The starting design is an antibody Fv modelled against a largely helical patch of muconolactone Delta-isomerase from Actinomycetes. All structures and binding effects here are model predictions, so experiments might tell a different story.

Target: MARFAVRMEVDLPADMDPDAKADLLAREKAWSQQWQRSGEWVSIWRCVGEYANLSIFEVRDNEQLHEILWGLPLFPYMTMQVTPLATHPSDIHA

Starting design: VH: EVQLVESGGGLVQPGGSLRLSCAASGFTSSYGDSTWVRQAPGKGLEWIGYINGVDGKTYYASWAKSRSTISRDTSKNTVYLQMGSLRAEDMAVYYCARDTSELPYVPYAWGQGTTVTVSS VL: AIRMTQSPSSFSASTGDRVTITCQASESASIGLSWYQQKPGKAPKLLIYYIDNLLSGVPSRFSGSGSGTDFTLTISSLQPEDFATYYCAQLYIYPSPQWVFGGGTKVEIK

Co-folded model of the target and the binder:
């Protein structure tokens, strides 16, 4: 298993049709929630004051992370920063 | 009540083409994703292609890609399938199906299908 | 290529029997599994979405379970109207949208 932190910042067009936007957001939510239920999308947090989230993933490999991120309906409107994570020696739960 | 109605089936000759329509009614939004699926007599369900309801991008099964076109007319809430170079193995019932924003990624609504017969 | 292997392909059963149908996906990169019922001459009808959510109006004798690549549809006590063909299906989004159906399971009257 490989662990990653991913920061996703969203910038939607101001003139997007409201019904198209609602459909995209509904699909984005469903996609994320399925991967959360299956365990690969471990946690998702609102970045305070920003239209962005910080998420933790535990996936099989880089390819699986790419599949999850690429499949997001909002992917074309996102800027992402991917940070690979390792076990830290100060972690009392390791 | 959501409804899909396929039309345009019938008898075609080998090497000919078909153009099927899928008219939708009762949906709260025209942005649902649509798929075409076929079923040969006594066989299982076979995916043909997919059209994204928001951006209109189309995707096809590898066997269908070279001879199929899916399109839409959002003003009529209608999706189309055009397929050329028809052969006997293309004889099937053709279904359209659509998801909704309330149940994404799962085709909830299915039409009753339209039958395409390919003769000599 | 992504495949859904559904088993058994057919079987005979009696009213009241507990029926179990399985579906195995070759890959787990999917949005979640759905189950459809199809009667002769009719379109498929959705029973279960996102693995285990029963669609409103579907009898409670139907249930879904599973995770990863292994999924199950169960009918707790088969009724006369349940003799039909059942399909599992998943949508794979990456690298591009692809619907994948199982081969179907025909449930026949014994």
């Amino acid at each position: 298993m490989a662990r990653f932190a991913v920061r996703m910042e969203v910038d939607l067009p101001a003139d997007m049709d409201p019904d198209a936007k609602a459909d995209l957001l509904a699909r984005e939510k469903a996609w994320s929630q399925q991967w959360q239920r299956s365990g690969e999308w471990v946690s998702i947090w609102r970045c305070v004051g920003e239209y962005a989230n910080l998420s933790i993933f535990e996936v099989r490999d880089n390819e699986q992370l790419h599949e999850i991120l690429w499949g997001l309906p909002l992917f074309p409107y996102m800027t992402m920063q991917v940070t690979p994570l390792a076990t830290h020696p100060s972690d009392i739960h390791a | 009540e959501v409804q899909l109605v396929e039309s345009g089936g019938g008898l075609v000759q080998p090497g000919g083409s078909l153009r099927l329509s899928c008219a939708a009614s009762g949906f709260t939004s025209s942005y649902g994703d649509s798929t075409w699926v076929r079923q040969a007599p006594g066989k299982g369900l076979e995916w043909i292609g997919y059209i994204n309801g928001v951006d209109g991008k189309t995707y096809y099964a590898s066997w269908a890609k070279s001879r199929s076109t899916i399109s839409r007319d959002t003003s009529k809430n209608t999706v189309y399938l055009q397929m050329g170079s028809l052969r006997a193995e293309d004889m099937a019932v053709y279904y359209c199906a659509r998801d909704t924003s309330e149940l994404p990624y799962v085709p909830y609504a299915w039409g009753q299908g339209t039958t395409v017969t390919v003769s000599s | 290529a992504i495949r859904m292997t559904q088993s058994p392909s057919s079987f005979s059963a009696s009213t009241g029997d507990r029926v179990t149908i399985t579906c195995q996906a070759s890959e787990s990169a999917s949005i979640g599994l759905s189950w459809y019922q199809q009667k002769p001459g009719k379109a498929p009808k959705l029973l279960i979405y996102y693995i285990d959510n029963l669609l409103s109006g579907v009898p409670s004798r139907f249930s879904g379970s599973g995770s990863g690549t292994d999924f199950t549809l169960t009918i707790s006590s088969l009724q006369p109207e349940d003799f039909a063909t059942y399909y599992c299906a998943q949508l794979y989004i990456y690298p591009s949208p692809q619907w994948v159906f199982g081969g179907g399971t025909k449930v026949e009257i014994k």

Antibody residues are marked heavy or light and numbered sequentially along each chain, not by an antibody scheme.

Heavy Asp33 and Asp99 form salt bridges with target Arg27, while heavy Pro104 and Tyr105 rest against the same helix. Heavy Tyr31 and Val54 cover the area around target Ala20 and Asp23. Light Ile31 and Ile93 meet target Trp31, and light Tyr94 reaches a second helix at target His66, Glu67 and Trp70. Each step makes replacements in the parent sequence, the best design so far.

## Step 1: Heavy Asp33

Problem: Does heavy Asp33→Gly improve predicted binding?

Solution: No, it makes it worse. This CDR-H1 aspartate pairs with target Arg27, which glycine hardly reaches. Heavy Tyr50 gains a hydrogen bond to that arginine, but heavy Tyr105 loses one to its backbone. Removing the charge pair probably costs more than the rearrangement recovers.

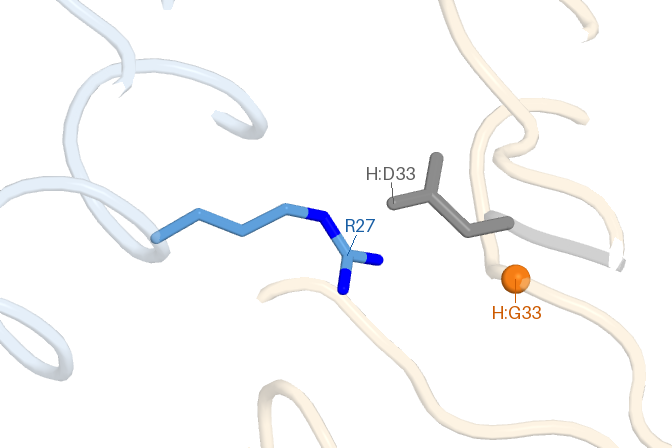
Heavy Asp33→Gly beside target Arg27, with the old side chain gray, the new one orange and target residues blue. Only one of the repeated predictions is pictured each time, with dashes for its possible hydrogen bonds; the text follows the consensus of the predictions, so the two can differ.

## Step 2: Heavy Tyr31

Problem: Is heavy Tyr31→Ile a gain or a loss for modelled binding?

Solution: Seemingly neither. In CDR-H1, tyrosine hydrogen-bonds to target Asp17 and lies against Asp19, Ala20 and Asp23. Isoleucine keeps only Ala20. The pose shifts, however, and a new hydrogen bond from heavy Tyr105 to the target Gly71 backbone may compensate.

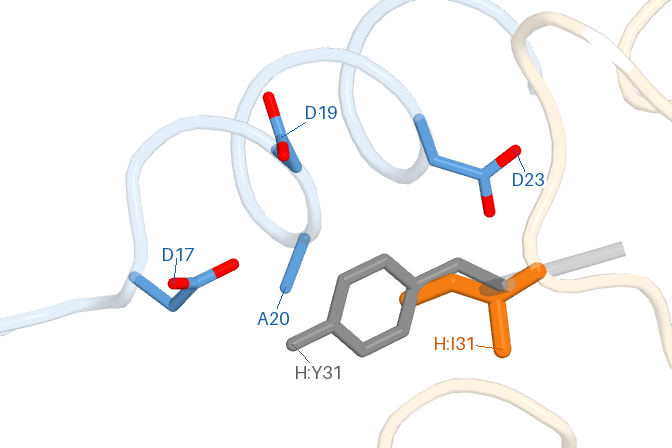
Heavy Tyr31→Ile with target Asp17, Asp19, Ala20 and Asp23.

## Step 3: Light Pro95

Problem: What is light Pro95→Phe likely to do to binding?

Solution: Diminish it, the model predicts. The CDR-L3 proline only grazes target Trp70, whereas phenylalanine settles against both His66 and Trp70. Neighboring light Tyr94 loses those same contacts, suggesting that one ring simply displaces another.

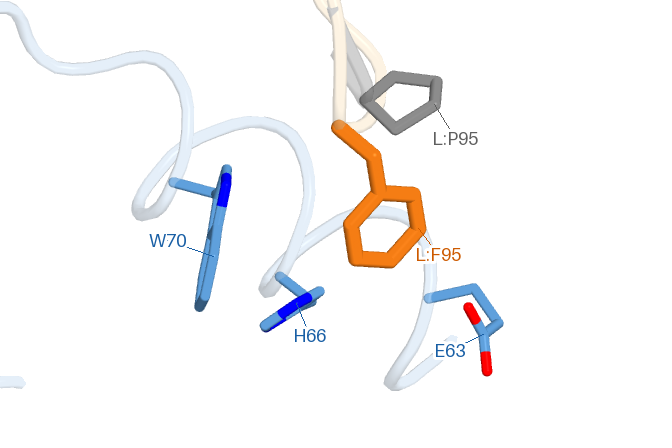
Light Pro95→Phe with target Glu63, His66 and Trp70.

## Step 4: Heavy Tyr105

Problem: Briefly, what does heavy Tyr105→Lys mean for binding?

Solution: Little predicted effect. The CDR-H3 tyrosine contacts target Arg27, Ala30 and Trp31 and hydrogen-bonds to the Arg27 backbone. Lysine lies against target Trp31 and Gly71 in a shifted pose. Heavy Tyr31 loses its hydrogen bond to target Asp17 while heavy Ser29 gains one to target Asp23, apparently an even trade.

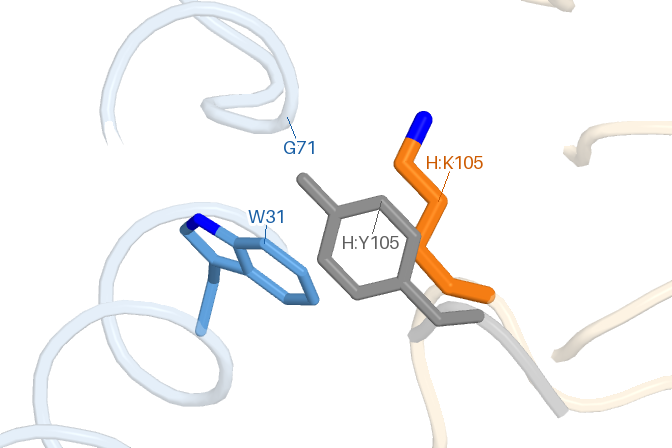
Heavy Tyr105→Lys with target Trp31 and Gly71, the old binder overlaid on the new pose.

## Step 5: Heavy Tyr105 again

Problem: Does heavy Tyr105→Gln make this a weaker binder?

Solution: Not weaker, just about equivalent in the prediction. Glutamine gives up the ring's contacts and only brushes target Trp31 and Gly71. Heavy Ser29 takes over from heavy Ser101 in hydrogen bonding to target Asp23. The ring seems dispensable when other contacts can adjust.

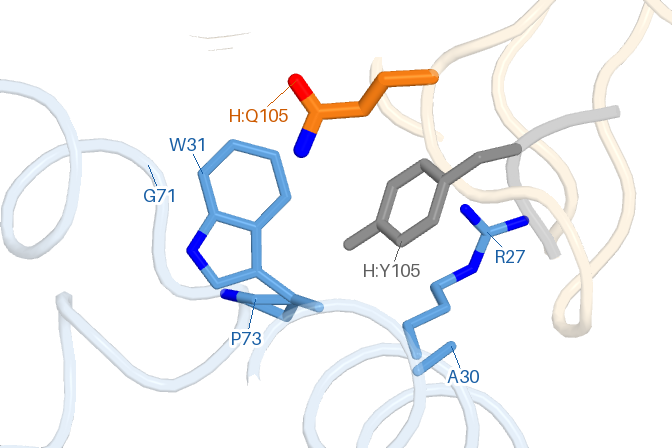
Heavy Tyr105→Gln with target Arg27, Ala30, Trp31 and Gly71.

## Step 6: Heavy Ser30, light Ile93 and Trp99

Problem: Is predicted binding worse or better with heavy Ser30→Arg, light Ile93→Phe and light Trp99→Leu?

Solution: Better, and all three enter the parent sequence, unchanged until now. In CDR-L3, light Ile93 meets only target Trp31. Phenylalanine spans target Trp31, Trp70 and Gly71, and its backbone hydrogen-bonds to Glu67 and Trp70. The pose shifts, adding hydrogen bonds from heavy Ser29 to target Asp23 and from heavy Tyr105 to the target Gly71 backbone.

Heavy Arg30 merely skims target Asp17, and light position 99 has no lasting contact before or after. An aromatic ring reaching two tryptophans is a plausible explanation, but no variant separates the three replacements.

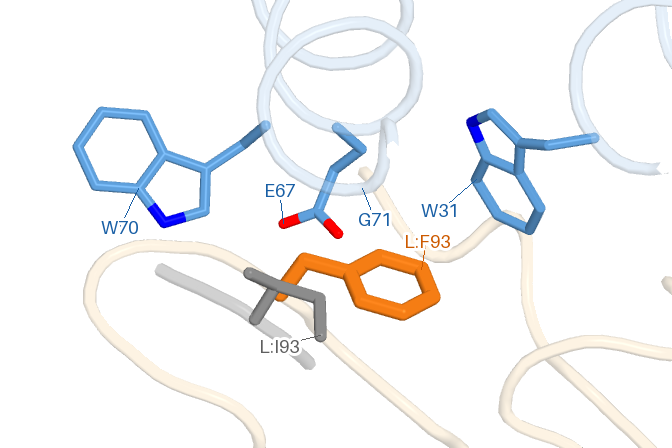
Light Ile93→Phe with target Trp31, Glu67, Trp70 and Gly71, the old binder overlaid on the new pose.

## Step 7: Light Ile31

Problem: Does light Ile31→Tyr improve binding?

Solution: No, it is predicted to be roughly neutral. The CDR-L1 isoleucine touches target Trp31, Trp35, Glu67 and Ile68, and tyrosine retains only Trp35. New packing of heavy Pro104 against target Trp31, and heavy Tyr105 against target Pro73, may offset the loss.

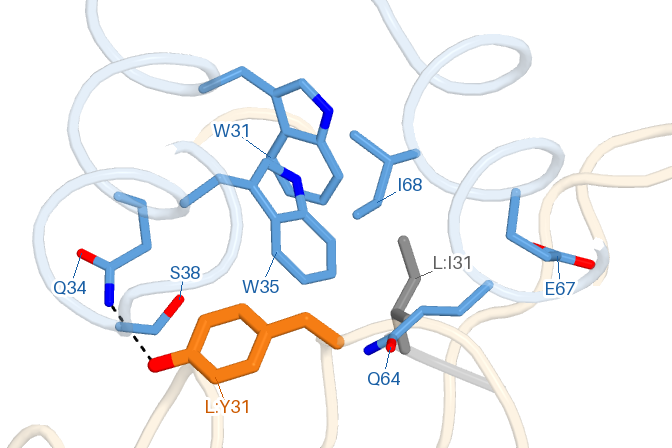
Light Ile31→Tyr with target Trp31, Trp35, Glu67 and Ile68.

## Step 8: Heavy Ser29 and Val54, light Leu91

Problem: Would you call heavy Ser29→Pro, heavy Val54→Met and light Leu91→Val a gain or a loss together?

Solution: Seemingly a loss in computed binding. Methionine in CDR-H2 firms up valine's faint contacts with target Ala20 and Leu24, but proline lacks the hydroxyl that bonds to target Asp23. Light position 91 stays off the interface. The missing bond or a stiffer CDR-H1 could be responsible, though the effects cannot be separated.

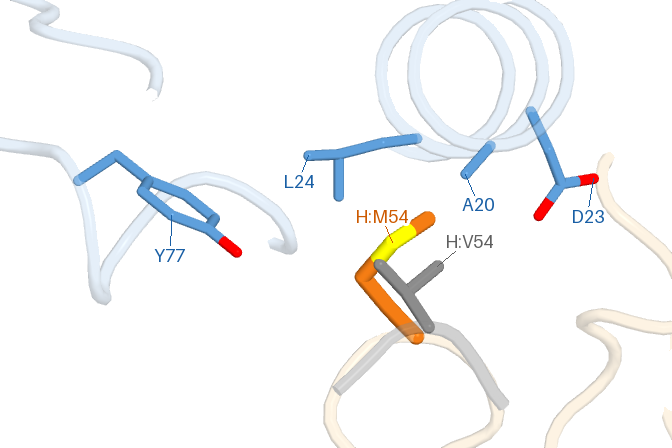
Heavy Val54→Met with target Ala20, Asp23, Leu24 and Tyr77.

## Step 9: Heavy Gly32, light Tyr50 and Asn53

Problem: What are heavy Gly32→Gln, light Tyr50→Asn and light Asn53→Ser likely to do to binding?

Solution: They are expected to diminish it. In CDR-L2, light Tyr50 leans on target Trp31 and Gln34, while asparagine keeps only Gln34. Light position 53 loses its glancing contact with target Gln34, and heavy Gln32 scarcely reaches target Asp23 and Arg27. Uncovering the tryptophan may hurt, but any of the three could contribute.

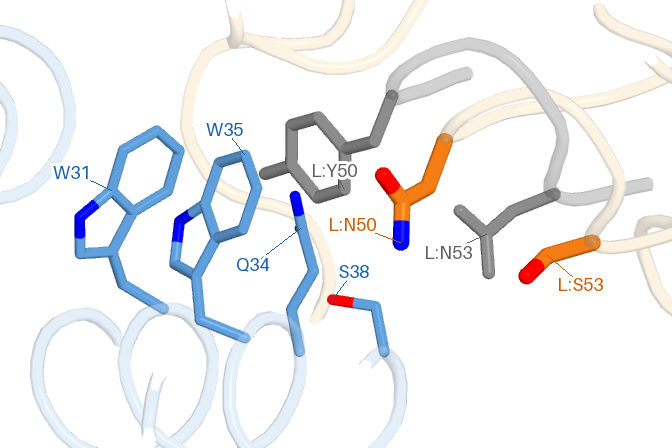
Light Tyr50→Asn and Asn53→Ser with target Trp31, Gln34, Trp35 and Ser38.

## Step 10: Heavy Ser101

Problem: In short, how does heavy Ser101→Gln affect binding?

Solution: Hardly at all, as modelled. The CDR-H3 serine hovers by target Asp23, Ala26, Arg27 and Ala30, and the longer glutamine reaches Ala22. The pose shifts in what looks like a balanced exchange: heavy Asp33 regains packing with target Arg27, while heavy Tyr105 releases target Gly71.

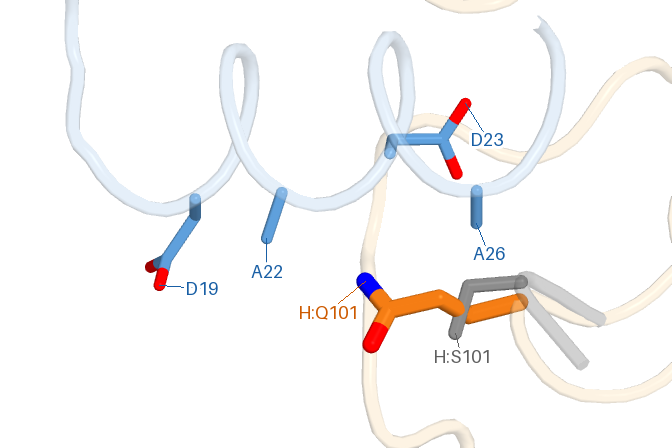
Heavy Ser101→Gln with target Ala22, Asp23 and Ala26, the old binder overlaid on the new pose.

## Step 11: Back to heavy Tyr105

Problem: Might heavy Tyr105→Thr weaken binding?

Solution: No, the prediction is about the same. Threonine keeps contact with target Trp31 but loses the packing and hydrogen bond at Gly71. Heavy Pro104 also closes onto that tryptophan, perhaps making up the difference.

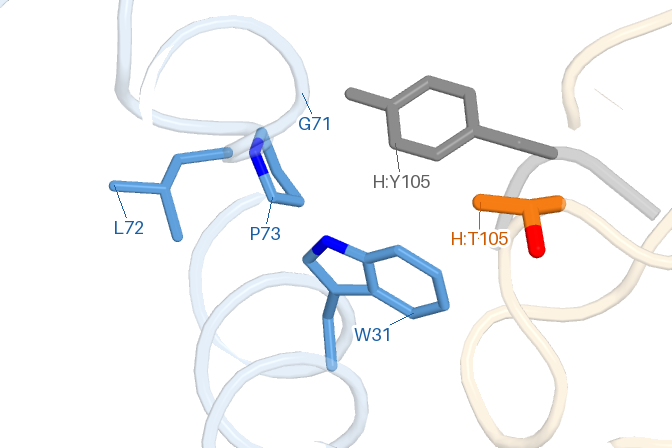
Heavy Tyr105→Thr with target Trp31, Gly71, Leu72 and Pro73.

## Step 12: Heavy Ser101 again

Problem: Is modelled binding worse or better with heavy Ser101→Gly?

Solution: Worse. Of serine's marginal contacts, those with target Arg27 and Ala30 remain and those with Asp23 and Ala26 vanish. That explains little, though glycine may make CDR-H3 too flexible.

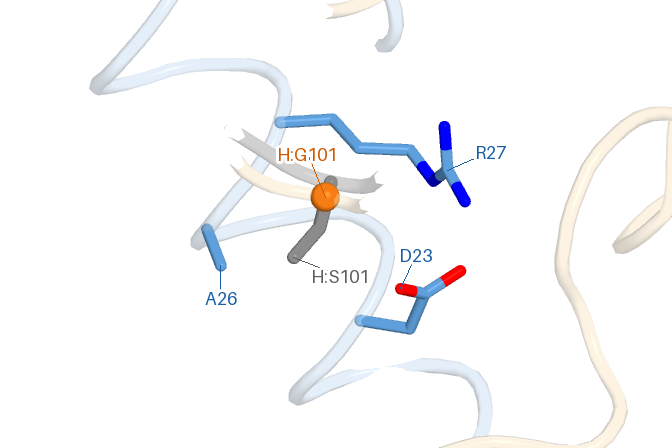
Heavy Ser101→Gly with target Asp23, Ala26 and Arg27.

## Step 13: Light Pro97

Problem: Does light Pro97→Ile improve predicted binding?

Solution: Yes, and it joins the step 6 replacements in the parent sequence. Neither residue contacts the target consistently, and light Ile31 even loses its packing with target Glu67 and Ile68. The contacts do not explain the gain, which might come from the shape of CDR-L3.

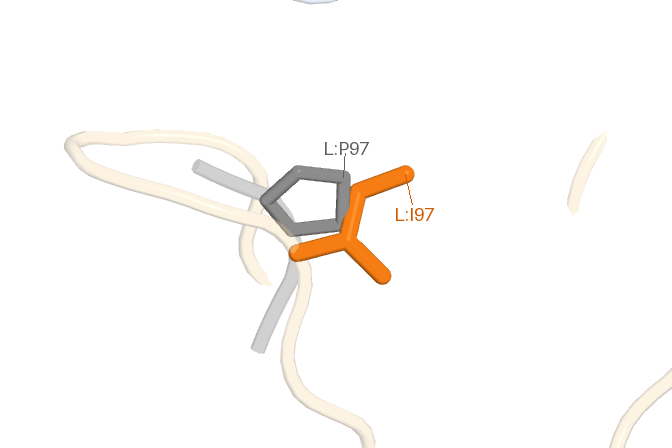
Light Pro97→Ile, with no target residue near enough to draw.

## Step 14: Light Ile97

Problem: Is light Ile97→Lys a gain or a loss for binding?

Solution: A predicted loss, so isoleucine stays. Lysine also makes no stable target contact, but the pose shifts. Heavy Ser29 and Tyr105 lose their hydrogen bonds, and light Phe93 leaves target Gly71. Some new heavy-chain packing appears, but a charge here may indirectly unsettle the fit.

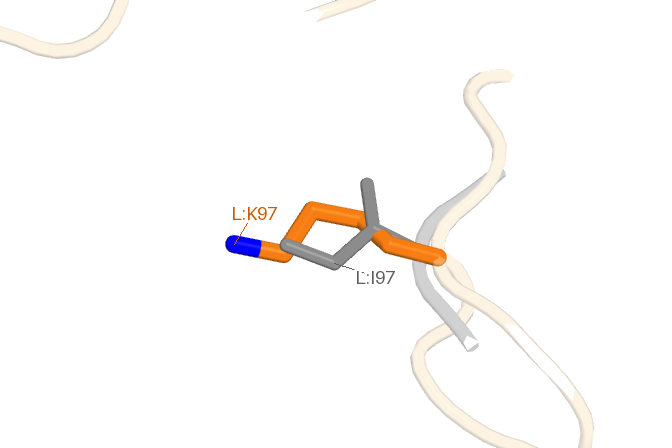
Light Ile97→Lys, the old binder overlaid on the new pose, with no target residue near enough to draw.

## Step 15: Back to heavy Ser101

Problem: What is heavy Ser101→Glu likely to do to binding?

Solution: Enhance it, according to the model, and the replacement is kept. Glutamate turns a faint touch on target Ala26 into packing, and the light Ser28 backbone gains a hydrogen bond to target Arg60. Yet glutamate also sits near target Asp23, a like charge that should repel it. Similarly sized glutamine is neutral in the earlier parent sequence, so length alone seems insufficient, and the contacts offer only a partial explanation.

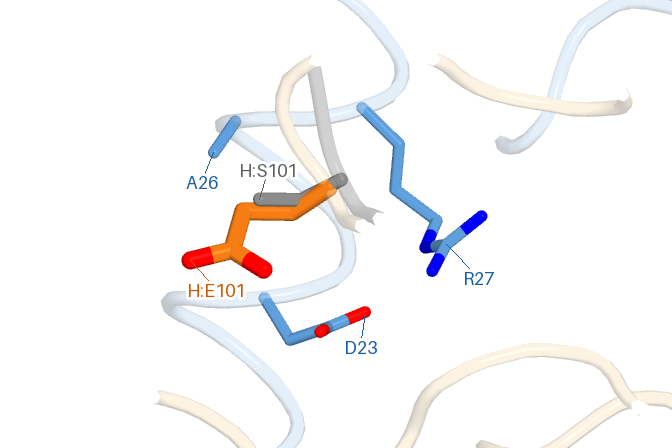
Heavy Ser101→Glu with target Asp23, Ala26 and Arg27.

## What this target wants

The best design carries heavy Ser30→Arg and Ser101→Glu with light Ile93→Phe, Pro97→Ile and Trp99→Leu. It is predicted to bind far better than the start, with a confidently modelled interface.

Final design: VH: EVQLVESGGGLVQPGGSLRLSCAASGFTSRYGDSTWVRQAPGKGLEWIGYINGVDGKTYYASWAKSRSTISRDTSKNTVYLQMGSLRAEDMAVYYCARDTEELPYVPYAWGQGTTVTVSS VL: AIRMTQSPSSFSASTGDRVTITCQASESASIGLSWYQQKPGKAPKLLIYYIDNLLSGVPSRFSGSGSGTDFTLTISSLQPEDFATYYCAQLYFYPSIQLVFGGGTKVEIK

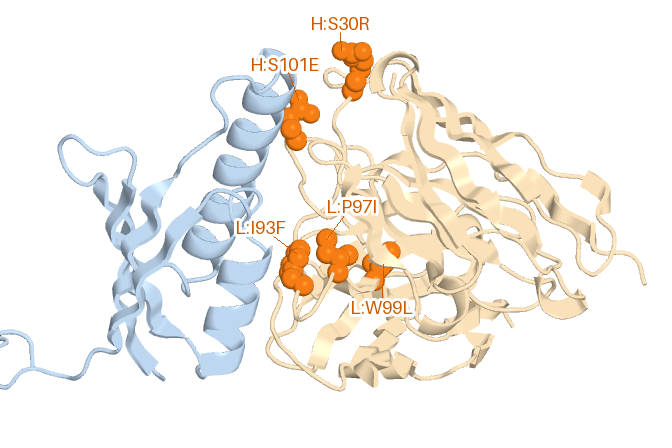
The final complex, with the target pale blue, the binder pale orange and side chains that differ from the start as orange spheres.

The predictions favor hydrophobic and aromatic cover for target Trp31, Trp35 and Trp70, supplied by light Ile31, Tyr50, Phe93 and Tyr94 with heavy Pro104 and Tyr105. Backbone hydrogen bonds tie CDR-L3 to target Glu67 and Trp70. The charged part of the site takes polar partners: heavy Asp99 for target Arg27, and the hydroxyl-bearing heavy Ser29 and Tyr31 for target Asp23 and Asp17. Glutamate is the preferred residue tried at heavy 101, as is isoleucine at light 97, while heavy 31, heavy 105 and light 31 tolerate the alternatives tried.

The predictions disfavor glycine at heavy 101, a bulky ring at light 95 and lysine at light 97. Glycine at heavy 33 also hurts in the starting pose, although that salt bridge is absent from the final interface. Removing the heavy Ser29 hydroxyl or the light Tyr50 ring looks risky too, but that evidence comes only from combined replacements.